Biochemist: The target is an acyl carrier protein from Campylobacter: MQQIKQFFKNIGREDLDENSQNLLSSGLIDSLDIMAFIAEVQKHYKKPFLLGGGGGVEPNDFENFENIKKLIERVML

The starting binder is a nanobody: QVQLQESGGGLVQAGDSLRLSCAASGRDFSRAPMGWFRQAPGKEREFVAGITSNGDRTHYADFVKGRFTISRDNVKNTVYLQMNSLKPEDTAVYYCAALDIVDPKDKLIFVLYWGQGTQVTVSS

Predicted complex (target, then binder):
């Protein structure tokens, strides 16, 4: 959770934390925030965050920090 | 077939300016955010700049420090990166990207489309 908070801090979203809910569905973050966040994740793990093709990421994956953690574990770890 | 085609790269001197263009075809990206990433030799691809579909919000990586400006022309389905005060550390392949939502079989997913890249080389 602290690492995810740091990723959002690195893109100027210090306002977000583990208690933030409905991030994408409420409009608190948008697709631009998602693009920037992905870049920070790739930078940290030093490998591609592969979103394209038949294994795409669902919008629900970005709704809260727990779902984001699971997404990173599924794709990066 | 969706294509993002970058152009405008080249070899320049430190302090020079370049303007990159990325023309999209095969899909209308007027409702999708677009952006630029870069990859220097031996490094991972990193975010440079992004712009919302209507252009009302932009976001820049910290290393940009006001030197680059992203813009878009939705009539031409094109995104631009104006790069000023270039430094040797800006040397990289610059990739255009678009993040779109597709609905295969009633399931919304994000798809990130990439261009093939354009080389920018800044000599000291």
């Amino acid at each position: 959770m602290q690492q995810i908070k740091q990723f959002f801090k690195n893109i100027g979203r210090e306002d977000l934390d583990e208690n933030s809910q409905n991030l994408l569905s409420s409009g608190l973050i948008d697709s631009l925030d998602i693009m920037a966040f992905i870049a920070e994740v790739q930078k940290h793990y030093k490998k591609p965050f592969l979103l394209g093709g038949g294994g795409g990421v669902e919008p629900n994956d970005f709704e809260n920090f727990e779902n984001i953690k699971k997404l990173i574990e599924r794709v990066m770890l | 077939q969706v294509q993002l085609q970058e152009s405008g790269g080249g070899l320049v001197q430190a302090g020079d300016s370049l303007r990159l263009s990325c023309a999209a075809s095969g899909r209308d990206f007027s409702r999708a955010p677009m952006g630029w990433f870069r990859q220097a030799p031996g490094k991972e691809r990193e975010f440079v700049a992004g712009i919302t579909s209507n252009g009302d919000r932009t976001h820049y990586a910290d290393f940009v420090k006001g030197r680059f400006t992203i813009s878009r022309d939705n009539v031409k389905n094109t995104v631009y990166l104006q790069m000023n005060s270039l430094k040797p550390e800006d040397t990289a392949v610059y990739y255009c990207a678009a993040l779109d939502i597709v609905d295969p079989k009633d399931k919304l997913i994000f798809v990130l489309y990439w261009g093939q890249g354009t080389q920018v080389t800044v000599s000291s």

Numbering each chain sequentially, which site are we discussing?

Structural biologist: A patch around the target's helix from Ser31 to Ala39, together with Ile11, Leu24, Asp30 and the stretch from Leu51 to Pro59. Every structure and every shift in binding here is computed, with no measurement to confirm it. Each variant is compared with the parent, the best design so far, and succeeds it only if predicted to do better.

Biochemist: The starting nanobody has no reliably modelled position, so its contacts are unknown. What is expected from Ile51→Pro + Leu99→Met + Phe110→Asp, in its CDR2 and CDR3?

Structural biologist: Probably diminished binding. The placement stays uncertain, so contacts cannot explain the result, and we keep the starting design.

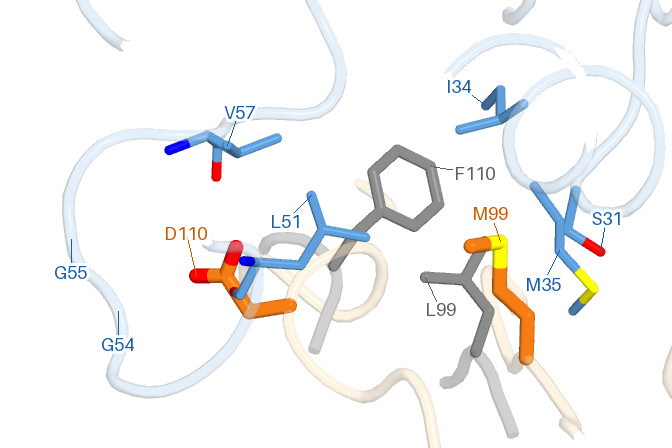
Binder Phe110→Asp and Leu99→Met near target Ile34, Met35 and Val57, with old side chains gray, new ones orange and target residues blue. Throughout, dashed lines are the polar contacts of just the one model drawn; the text goes by what most predictions agree on, which may be fewer bonds.

Biochemist: Is the interaction likely to be reinforced by Pro33→Ala + Leu108→Glu, in CDR1 and CDR3? Neither old residue has dependable contacts.

Structural biologist: Yes, likely reinforced, and this becomes the parent. A credible complex emerges, with Ala33 against target Ser31 and Leu32, and Glu108 against target Pro59. Alanine restores a backbone NH and may fit the helix more easily than proline, but either replacement could be responsible.

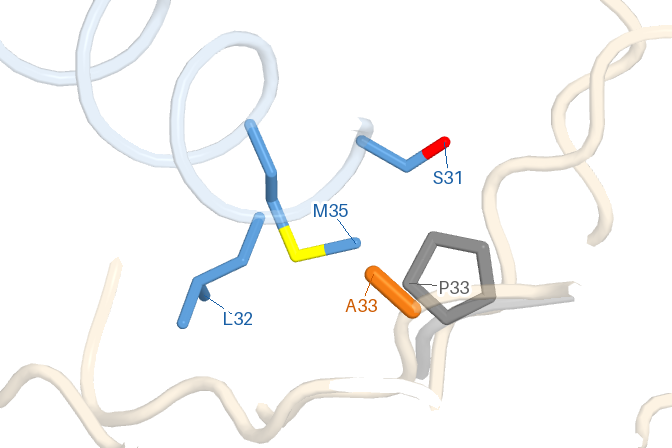
Binder Pro33→Ala beside target Ser31, Leu32 and Met35.

Biochemist: In CDR3, Ile101 touches target Leu24 and Pro59, while Ile109 only grazes Pro59. True or false: Ile101→Arg + Ile109→Arg changes binding very little.

Structural biologist: False; predicted binding improves, and both arginines are carried forward. Arg101 keeps the Pro59 contact, Arg109 hydrogen-bonds to the backbone of target Gly55, and binder Phe110 gains a backbone-to-backbone hydrogen bond with target Val57. That anchoring may outweigh the packing lost at target Leu24, Ala36 and Leu51.

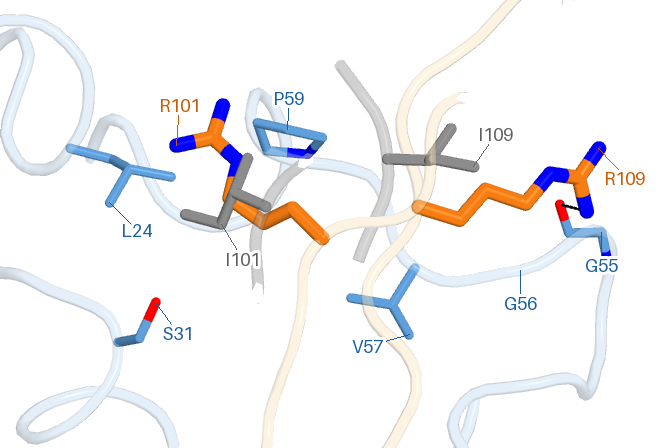
Binder Ile101→Arg and Ile109→Arg near target Leu24, Gly55, Val57 and Pro59.

Biochemist: Arg57 in CDR2 forms salt bridges with target Asp30 and Asp33 and rests on Leu32, but lies near the target's like-charged Arg13. Is Arg57→Ala favourable?

Structural biologist: No, it is predicted to be strongly unfavourable, and the nanobody can no longer be placed reliably. Pairing with the aspartates seems to matter much more than any repulsion from Arg13.

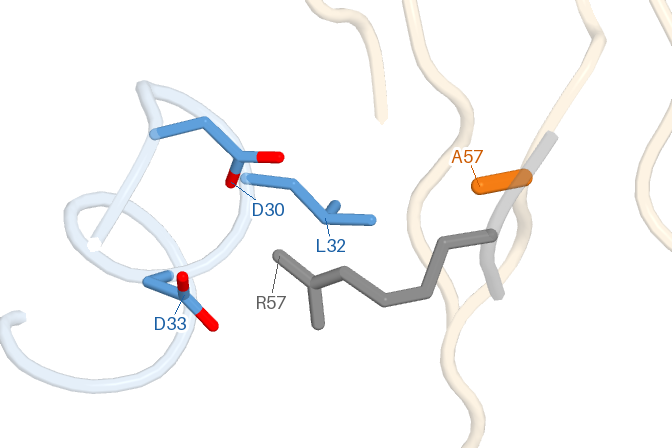
Binder Arg57→Ala beside target Asp30, Leu32 and Asp33.

Biochemist: Binder Ala33 meets target Ser31 and Leu32, and binder Leu99 meets Ser31, Ile34 and Met35. Should Ala33→Thr + Leu99→Ala keep, gain or lose binding?

Structural biologist: It is likely to lose a great deal, and the modelled arrangement becomes uncertain. Threonine may crowd the helix, or alanine may leave a hydrophobic gap; this variant cannot separate the two.

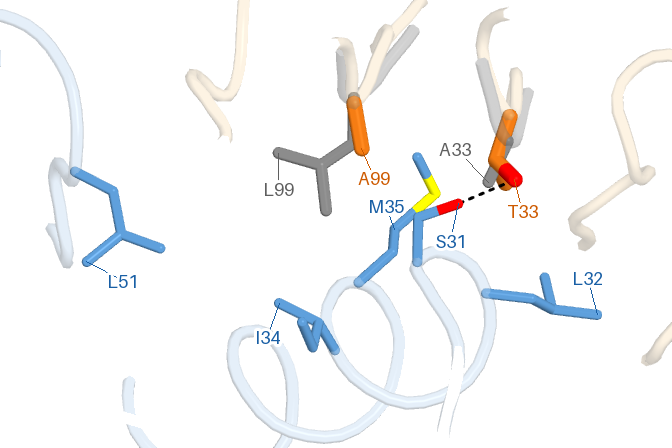
Binder Ala33→Thr and Leu99→Ala near target Ser31, Leu32, Ile34 and Met35.

Biochemist: In CDR3, Ala98 just brushes target Met35, while Phe110 nestles among target Leu24, Ile34, Val57, Glu58 and Pro59. What should Ala98→Met + Phe110→Trp do?

Structural biologist: Probably diminish binding sharply. Met98 adds no real contact. Trp110 keeps the backbone bond to Val57 but packs only against Ser31 and Pro59, while binder Ala33 and Arg101 let go of target Leu32 and Pro59, respectively. The larger ring may not fit, though methionine could contribute too.

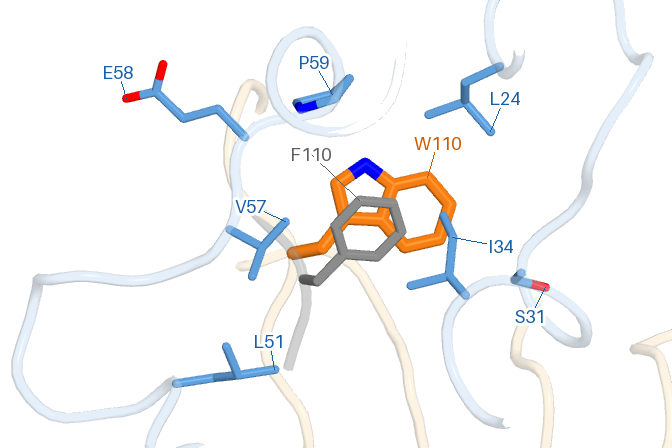
Binder Phe110→Trp among target Leu24, Ser31, Ile34, Val57 and Pro59.

Biochemist: Leu112 in CDR3 hardly reaches target Met35 and Leu51. Would Leu112→Tyr reinforce the interaction?

Structural biologist: Yes, by the prediction, so it joins the parent. Tyrosine lies against both residues, its longer, broader side chain apparently covering nonpolar surface that leucine leaves open. Binder His59 also regains target Ala36, while binder Leu99 leaves Ser31.

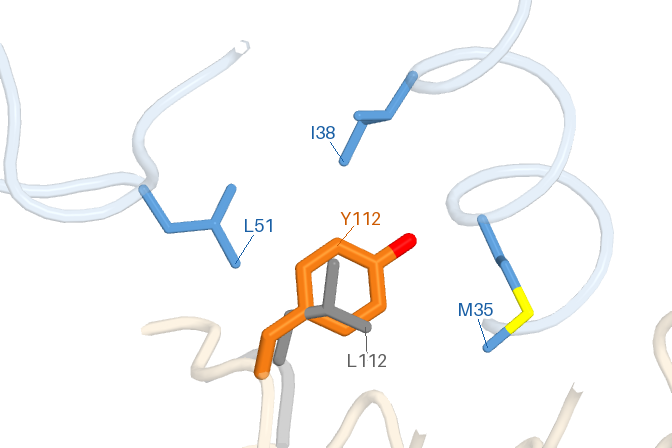
Binder Leu112→Tyr beside target Met35, Ile38 and Leu51.

Biochemist: Lys107 in CDR3 makes a salt bridge with target Glu58, and in this parent Arg109 only skims target Val57 to Pro59. True or false: Lys107→Gly + Arg109→Leu makes little difference.

Structural biologist: False; computed binding deteriorates greatly. Gly107 has no lasting contact, Leu109 leans on Glu58, and binder Phe110 loses its packing with Val57 and Glu58. Removing two positive charges near a glutamate may unsettle the loop, but neither replacement can be singled out.

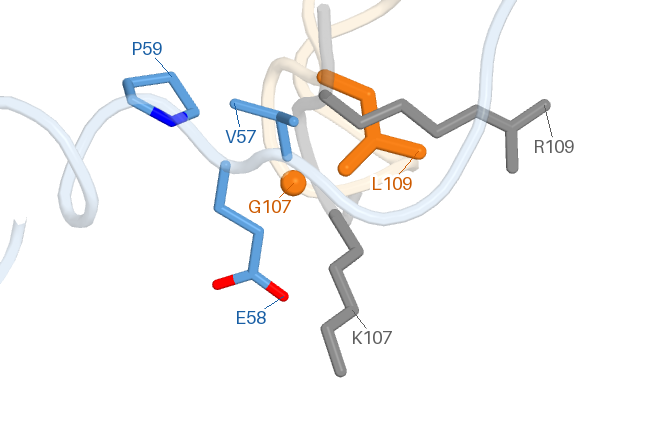
Binder Arg109→Leu and Lys107→Gly near target Val57, Glu58 and Pro59.

Biochemist: Binder Arg57 pairs with the target's aspartates, Leu99 covers its Ile34 and Met35, and Tyr112 its Met35 and Leu51. Is Arg57→Leu + Leu99→Tyr + Tyr112→Asp a favourable change?

Structural biologist: No, the model finds it very unfavourable. Leu57 cannot form salt bridges, and Tyr99 trades Ile34 for Leu51. Asp112 hydrogen-bonds to the backbone of target Leu51 and Gly52 but gives up Met35. Those bonds apparently cannot repay the combined losses.

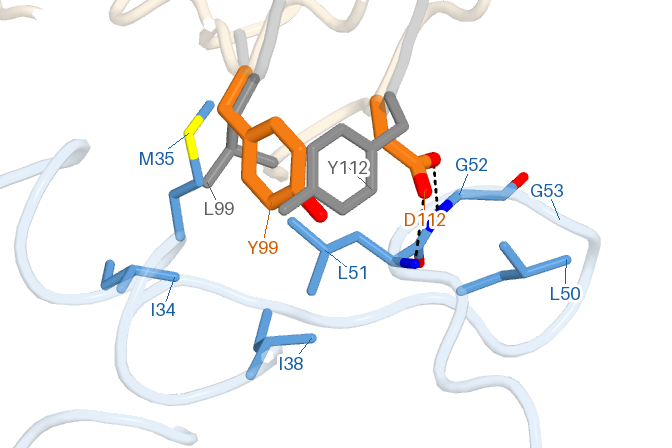
Binder Leu99→Tyr and Tyr112→Asp near target Ile34, Met35, Leu51 and Gly52.

Biochemist: Thr52 in CDR2 touches target Leu32, and binder Glu108 touches Pro59. Is Thr52→Pro + Glu108→Asp expected to keep, gain or lose binding?

Structural biologist: To lose it, by a wide margin. Both new residues keep those partners, and binder Ala33 gains a backbone hydrogen bond to target Ser31. However, binder Arg57 and His59 come off Leu32, and Phe110 stops packing against Val57. Proline may distort CDR2, though the shorter acid could also matter.

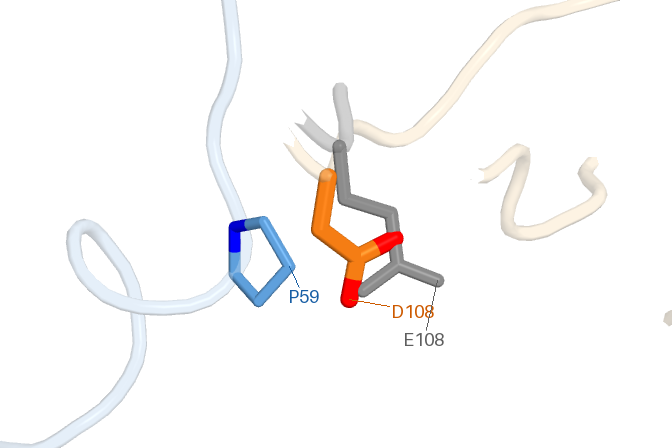
Binder Glu108→Asp beside target Pro59.

Biochemist: His59 in CDR2 spans target Ile11, Leu32 and Ala36. What is the expected outcome of His59→Ser?

Structural biologist: Probably much weaker binding. Serine retains only Leu32, and binder Lys107 loses its packing against target Glu58. The histidine ring seems to fill a space that serine is too short to bridge.

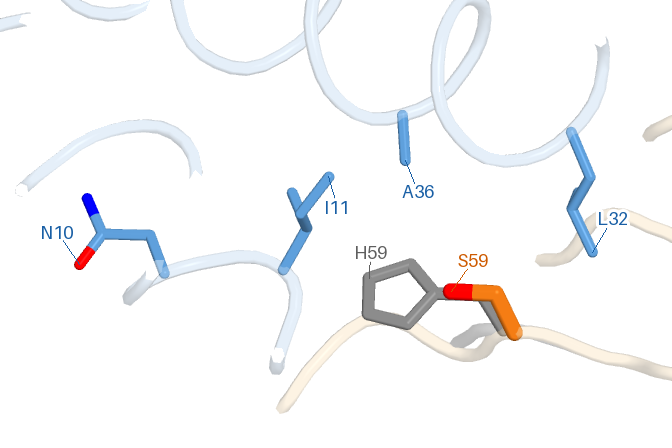
Binder His59→Ser near target Ile11, Leu32 and Ala36.

Biochemist: Might Arg57→Lys + Leu99→Glu + Glu108→Asp reinforce binding? The old residues meet the target's aspartates, its Ile34 and Met35, and its Pro59, respectively.

Structural biologist: No, it is likely to be badly undermined, with no trustworthy complex remaining. Lysine keeps the charge but lacks arginine's forked hydrogen-bonding tip, and glutamate would put a charge against nonpolar residues. Any of the three could contribute.

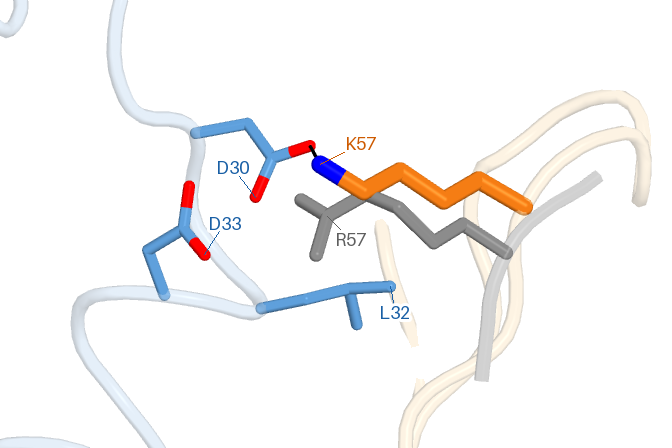
Binder Arg57→Lys beside target Asp30, Leu32 and Asp33.

Biochemist: Gly50 in CDR2 lies at the fringe of target Leu32 and Met35, and binder Phe110 sits in its pocket by Leu24 and Ile34. True or false: Gly50→Ser + Phe110→Tyr leaves binding much the same.

Structural biologist: False; it is predicted to deteriorate severely, and the placement becomes unreliable. Either new hydroxyl group might crowd a tight, mostly nonpolar spot, but there are no dependable contacts to check.

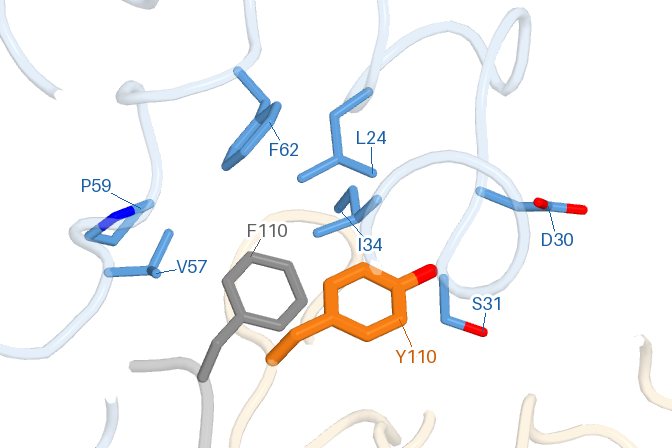
Binder Phe110→Tyr among target Leu24, Ile34, Val57 and Pro59.

Biochemist: Met34 in CDR1 scarcely meets target Met35, while binder Leu99 lies on target Ile34 and Met35. Is Met34→Ile + Leu99→Ile favourable?

Structural biologist: No, markedly unfavourable in the prediction. Position 34 stays peripheral, and Ile99 exchanges target Ile34 for Leu51. Binder Arg101 and Lys107 lose target Pro59 and Glu58, while binder Pro104 picks up Leu24 and Ser25, and Arg45 hydrogen-bonds to Gln42. This suggests a shifted, poorer fit.

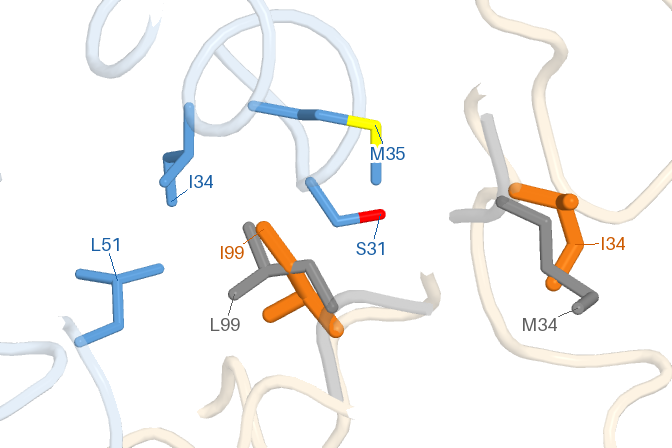
Binder Leu99→Ile and Met34→Ile near target Ile34, Met35 and Leu51.

Biochemist: Binder Tyr112 covers target Met35 and Leu51. Would Tyr112→Ala keep, gain or lose binding?

Structural biologist: It would likely lose much of it. Alanine reaches only Leu51, and binder Phe110 no longer packs against target Val57, although Leu99 regains Ser31. As with leucine versus tyrosine, bulk seems to help here.

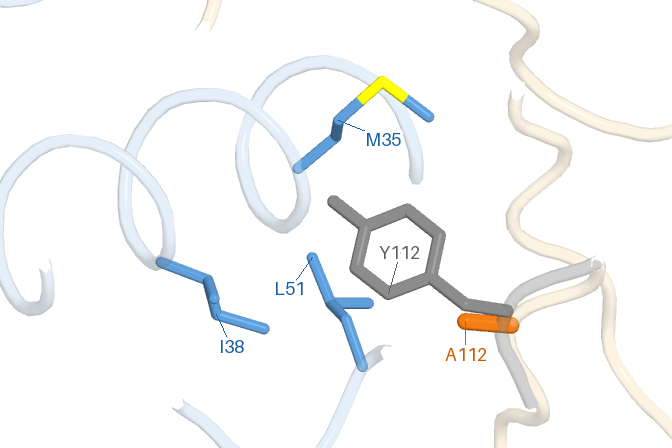
Binder Tyr112→Ala beside target Met35, Ile38 and Leu51.

Biochemist: Binder Thr52 touches target Leu32, Asp56 in CDR2 has no persistent partner, and Lys107 pairs with target Glu58. What is expected from Thr52→Asn + Asp56→Ser + Lys107→Gly?

Structural biologist: Probably improved binding, making this the parent. Asn52 stays on Leu32, Ser56 and Gly107 make no steady contact, and binder His59 leaves Leu32, so contacts do not explain the gain. Removing a negative charge near the target's aspartates might help. The Glu58 salt bridge looks dispensable here, which casts suspicion on Arg109→Leu in the earlier pair.

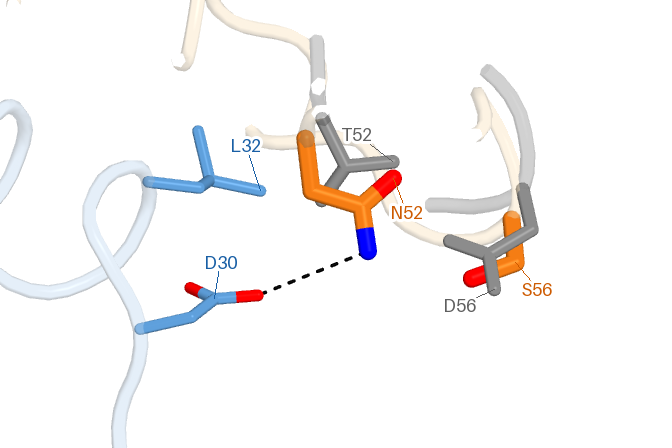
Binder Thr52→Asn and Asp56→Ser near target Asp30 and Leu32.

Biochemist: Binder Phe110 still contacts target Leu24, Ile34 and Val57 to Pro59. Is Phe110→Trp alone likely to reinforce the interaction?

Structural biologist: No, it likely undermines it greatly. Tryptophan packs only against Leu24 and Ser31, the backbone bond to Val57 disappears, and binder Arg101 loses Pro59. New contacts elsewhere, including a salt bridge from binder Asp62 to target Lys43, do not compensate. The pocket appears sized for phenylalanine.

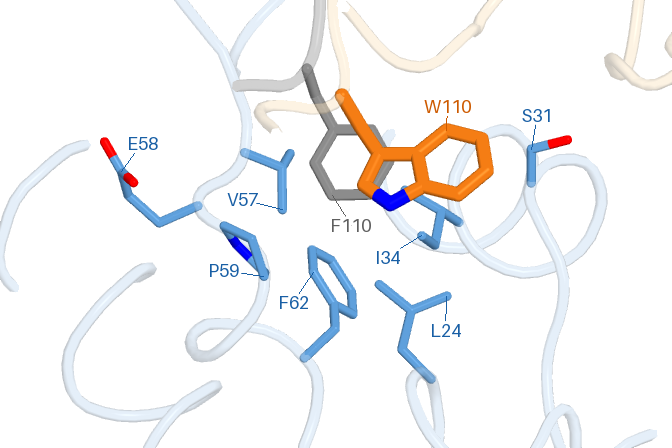
Binder Phe110→Trp near target Leu24, Ser31, Ile34, Val57 and Pro59.

Biochemist: Binder Leu99 remains on target Ile34 and Met35. True or false: Leu99→Ile alone changes binding very little.

Structural biologist: False; modelled binding falls steeply. Isoleucine keeps Met35 but swaps Ile34 for Ser31. It is the same size as leucine but branches nearer the backbone, so shape seems to count as well as hydrophobicity.

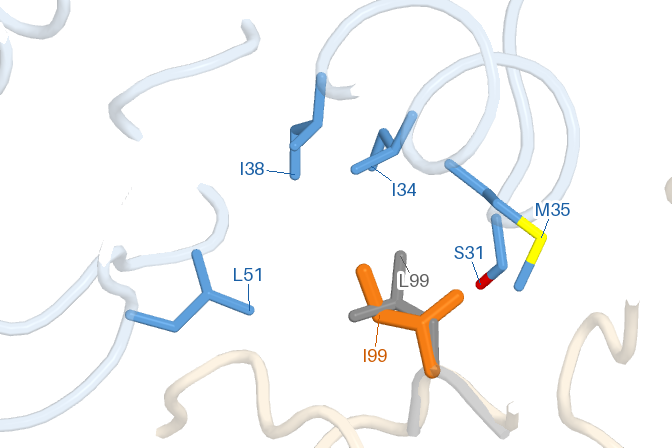
Binder Leu99→Ile near target Ser31, Ile34 and Met35.

Biochemist: With binder Leu99 on target Ile34 and Met35, and Tyr112 on Met35 and Leu51, is Leu99→Ile + Tyr112→Arg favourable?

Structural biologist: No, it is predicted to be unfavourable, though less so than Leu99→Ile alone. Ile99 holds only Met35. Arg112 lies along target Leu51 and hydrogen-bonds to the backbone of Phe49, while binder His59 bonds to the backbone of target Ile11. Arginine's long reach may partly offset the isoleucine, but the parent stands.

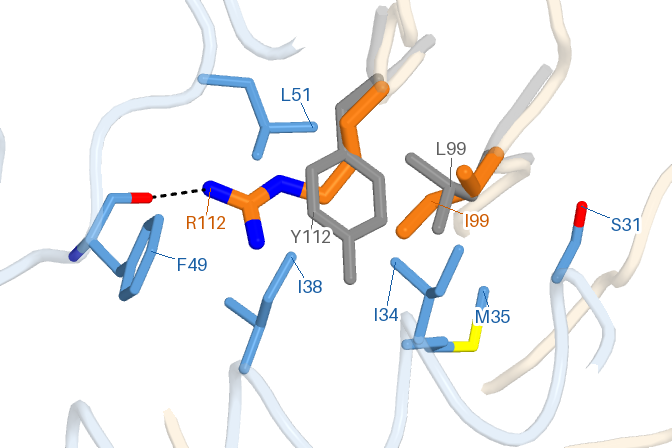
Binder Leu99→Ile and Tyr112→Arg near target Ile34, Met35, Phe49 and Leu51.

Biochemist: Which design comes out best overall?

Structural biologist: That parent, which carries Pro33→Ala + Thr52→Asn + Asp56→Ser + Ile101→Arg + Lys107→Gly + Leu108→Glu + Ile109→Arg + Leu112→Tyr. It is predicted to bind far better than the start, with a confidently modelled interface. Its sequence is: QVQLQESGGGLVQAGDSLRLSCAASGRDFSRAAMGWFRQAPGKEREFVAGINSNGSRTHYADFVKGRFTISRDNVKNTVYLQMNSLKPEDTAVYYCAALDRVDPKDGERFVYYWGQGTQVTVSS

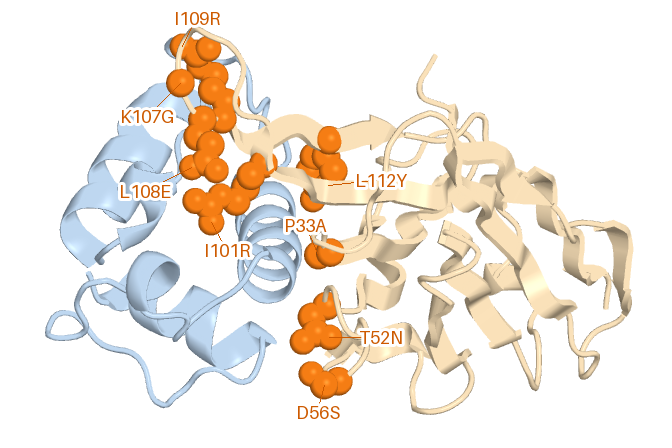
The whole final complex, with the target pale blue, the binder pale orange and side chains that differ from the start as orange spheres.

Biochemist: So what does this target want from a binder?

Structural biologist: The predictions favor a closely fitted hydrophobic centre with charge pairing at its edge. On the binder, that means leucine at 99 against target Ile34 and Met35, and phenylalanine at 110 between target Leu24, Ile34 and Pro59, its backbone bonded to Val57. A large side chain at 112, with tyrosine the best supported, covers target Met35 and Leu51, while framework Phe37 and Phe47 also meet Met35. Arginine at 57 pairs with target Asp30 and Asp33, and histidine at 59 reaches Ile11 and Ala36.

Around these, binder Ala33 and Asn52 sit against target Leu32, and Arg101, Glu108 and Arg109 line the stretch from Gly56 to Pro59, although each arrives with other replacements and its own share is unknown. The predictions argue against shrinking binder positions 57, 59 or 112, enlarging 110 to tryptophan, or trading leucine at 99 even for isoleucine.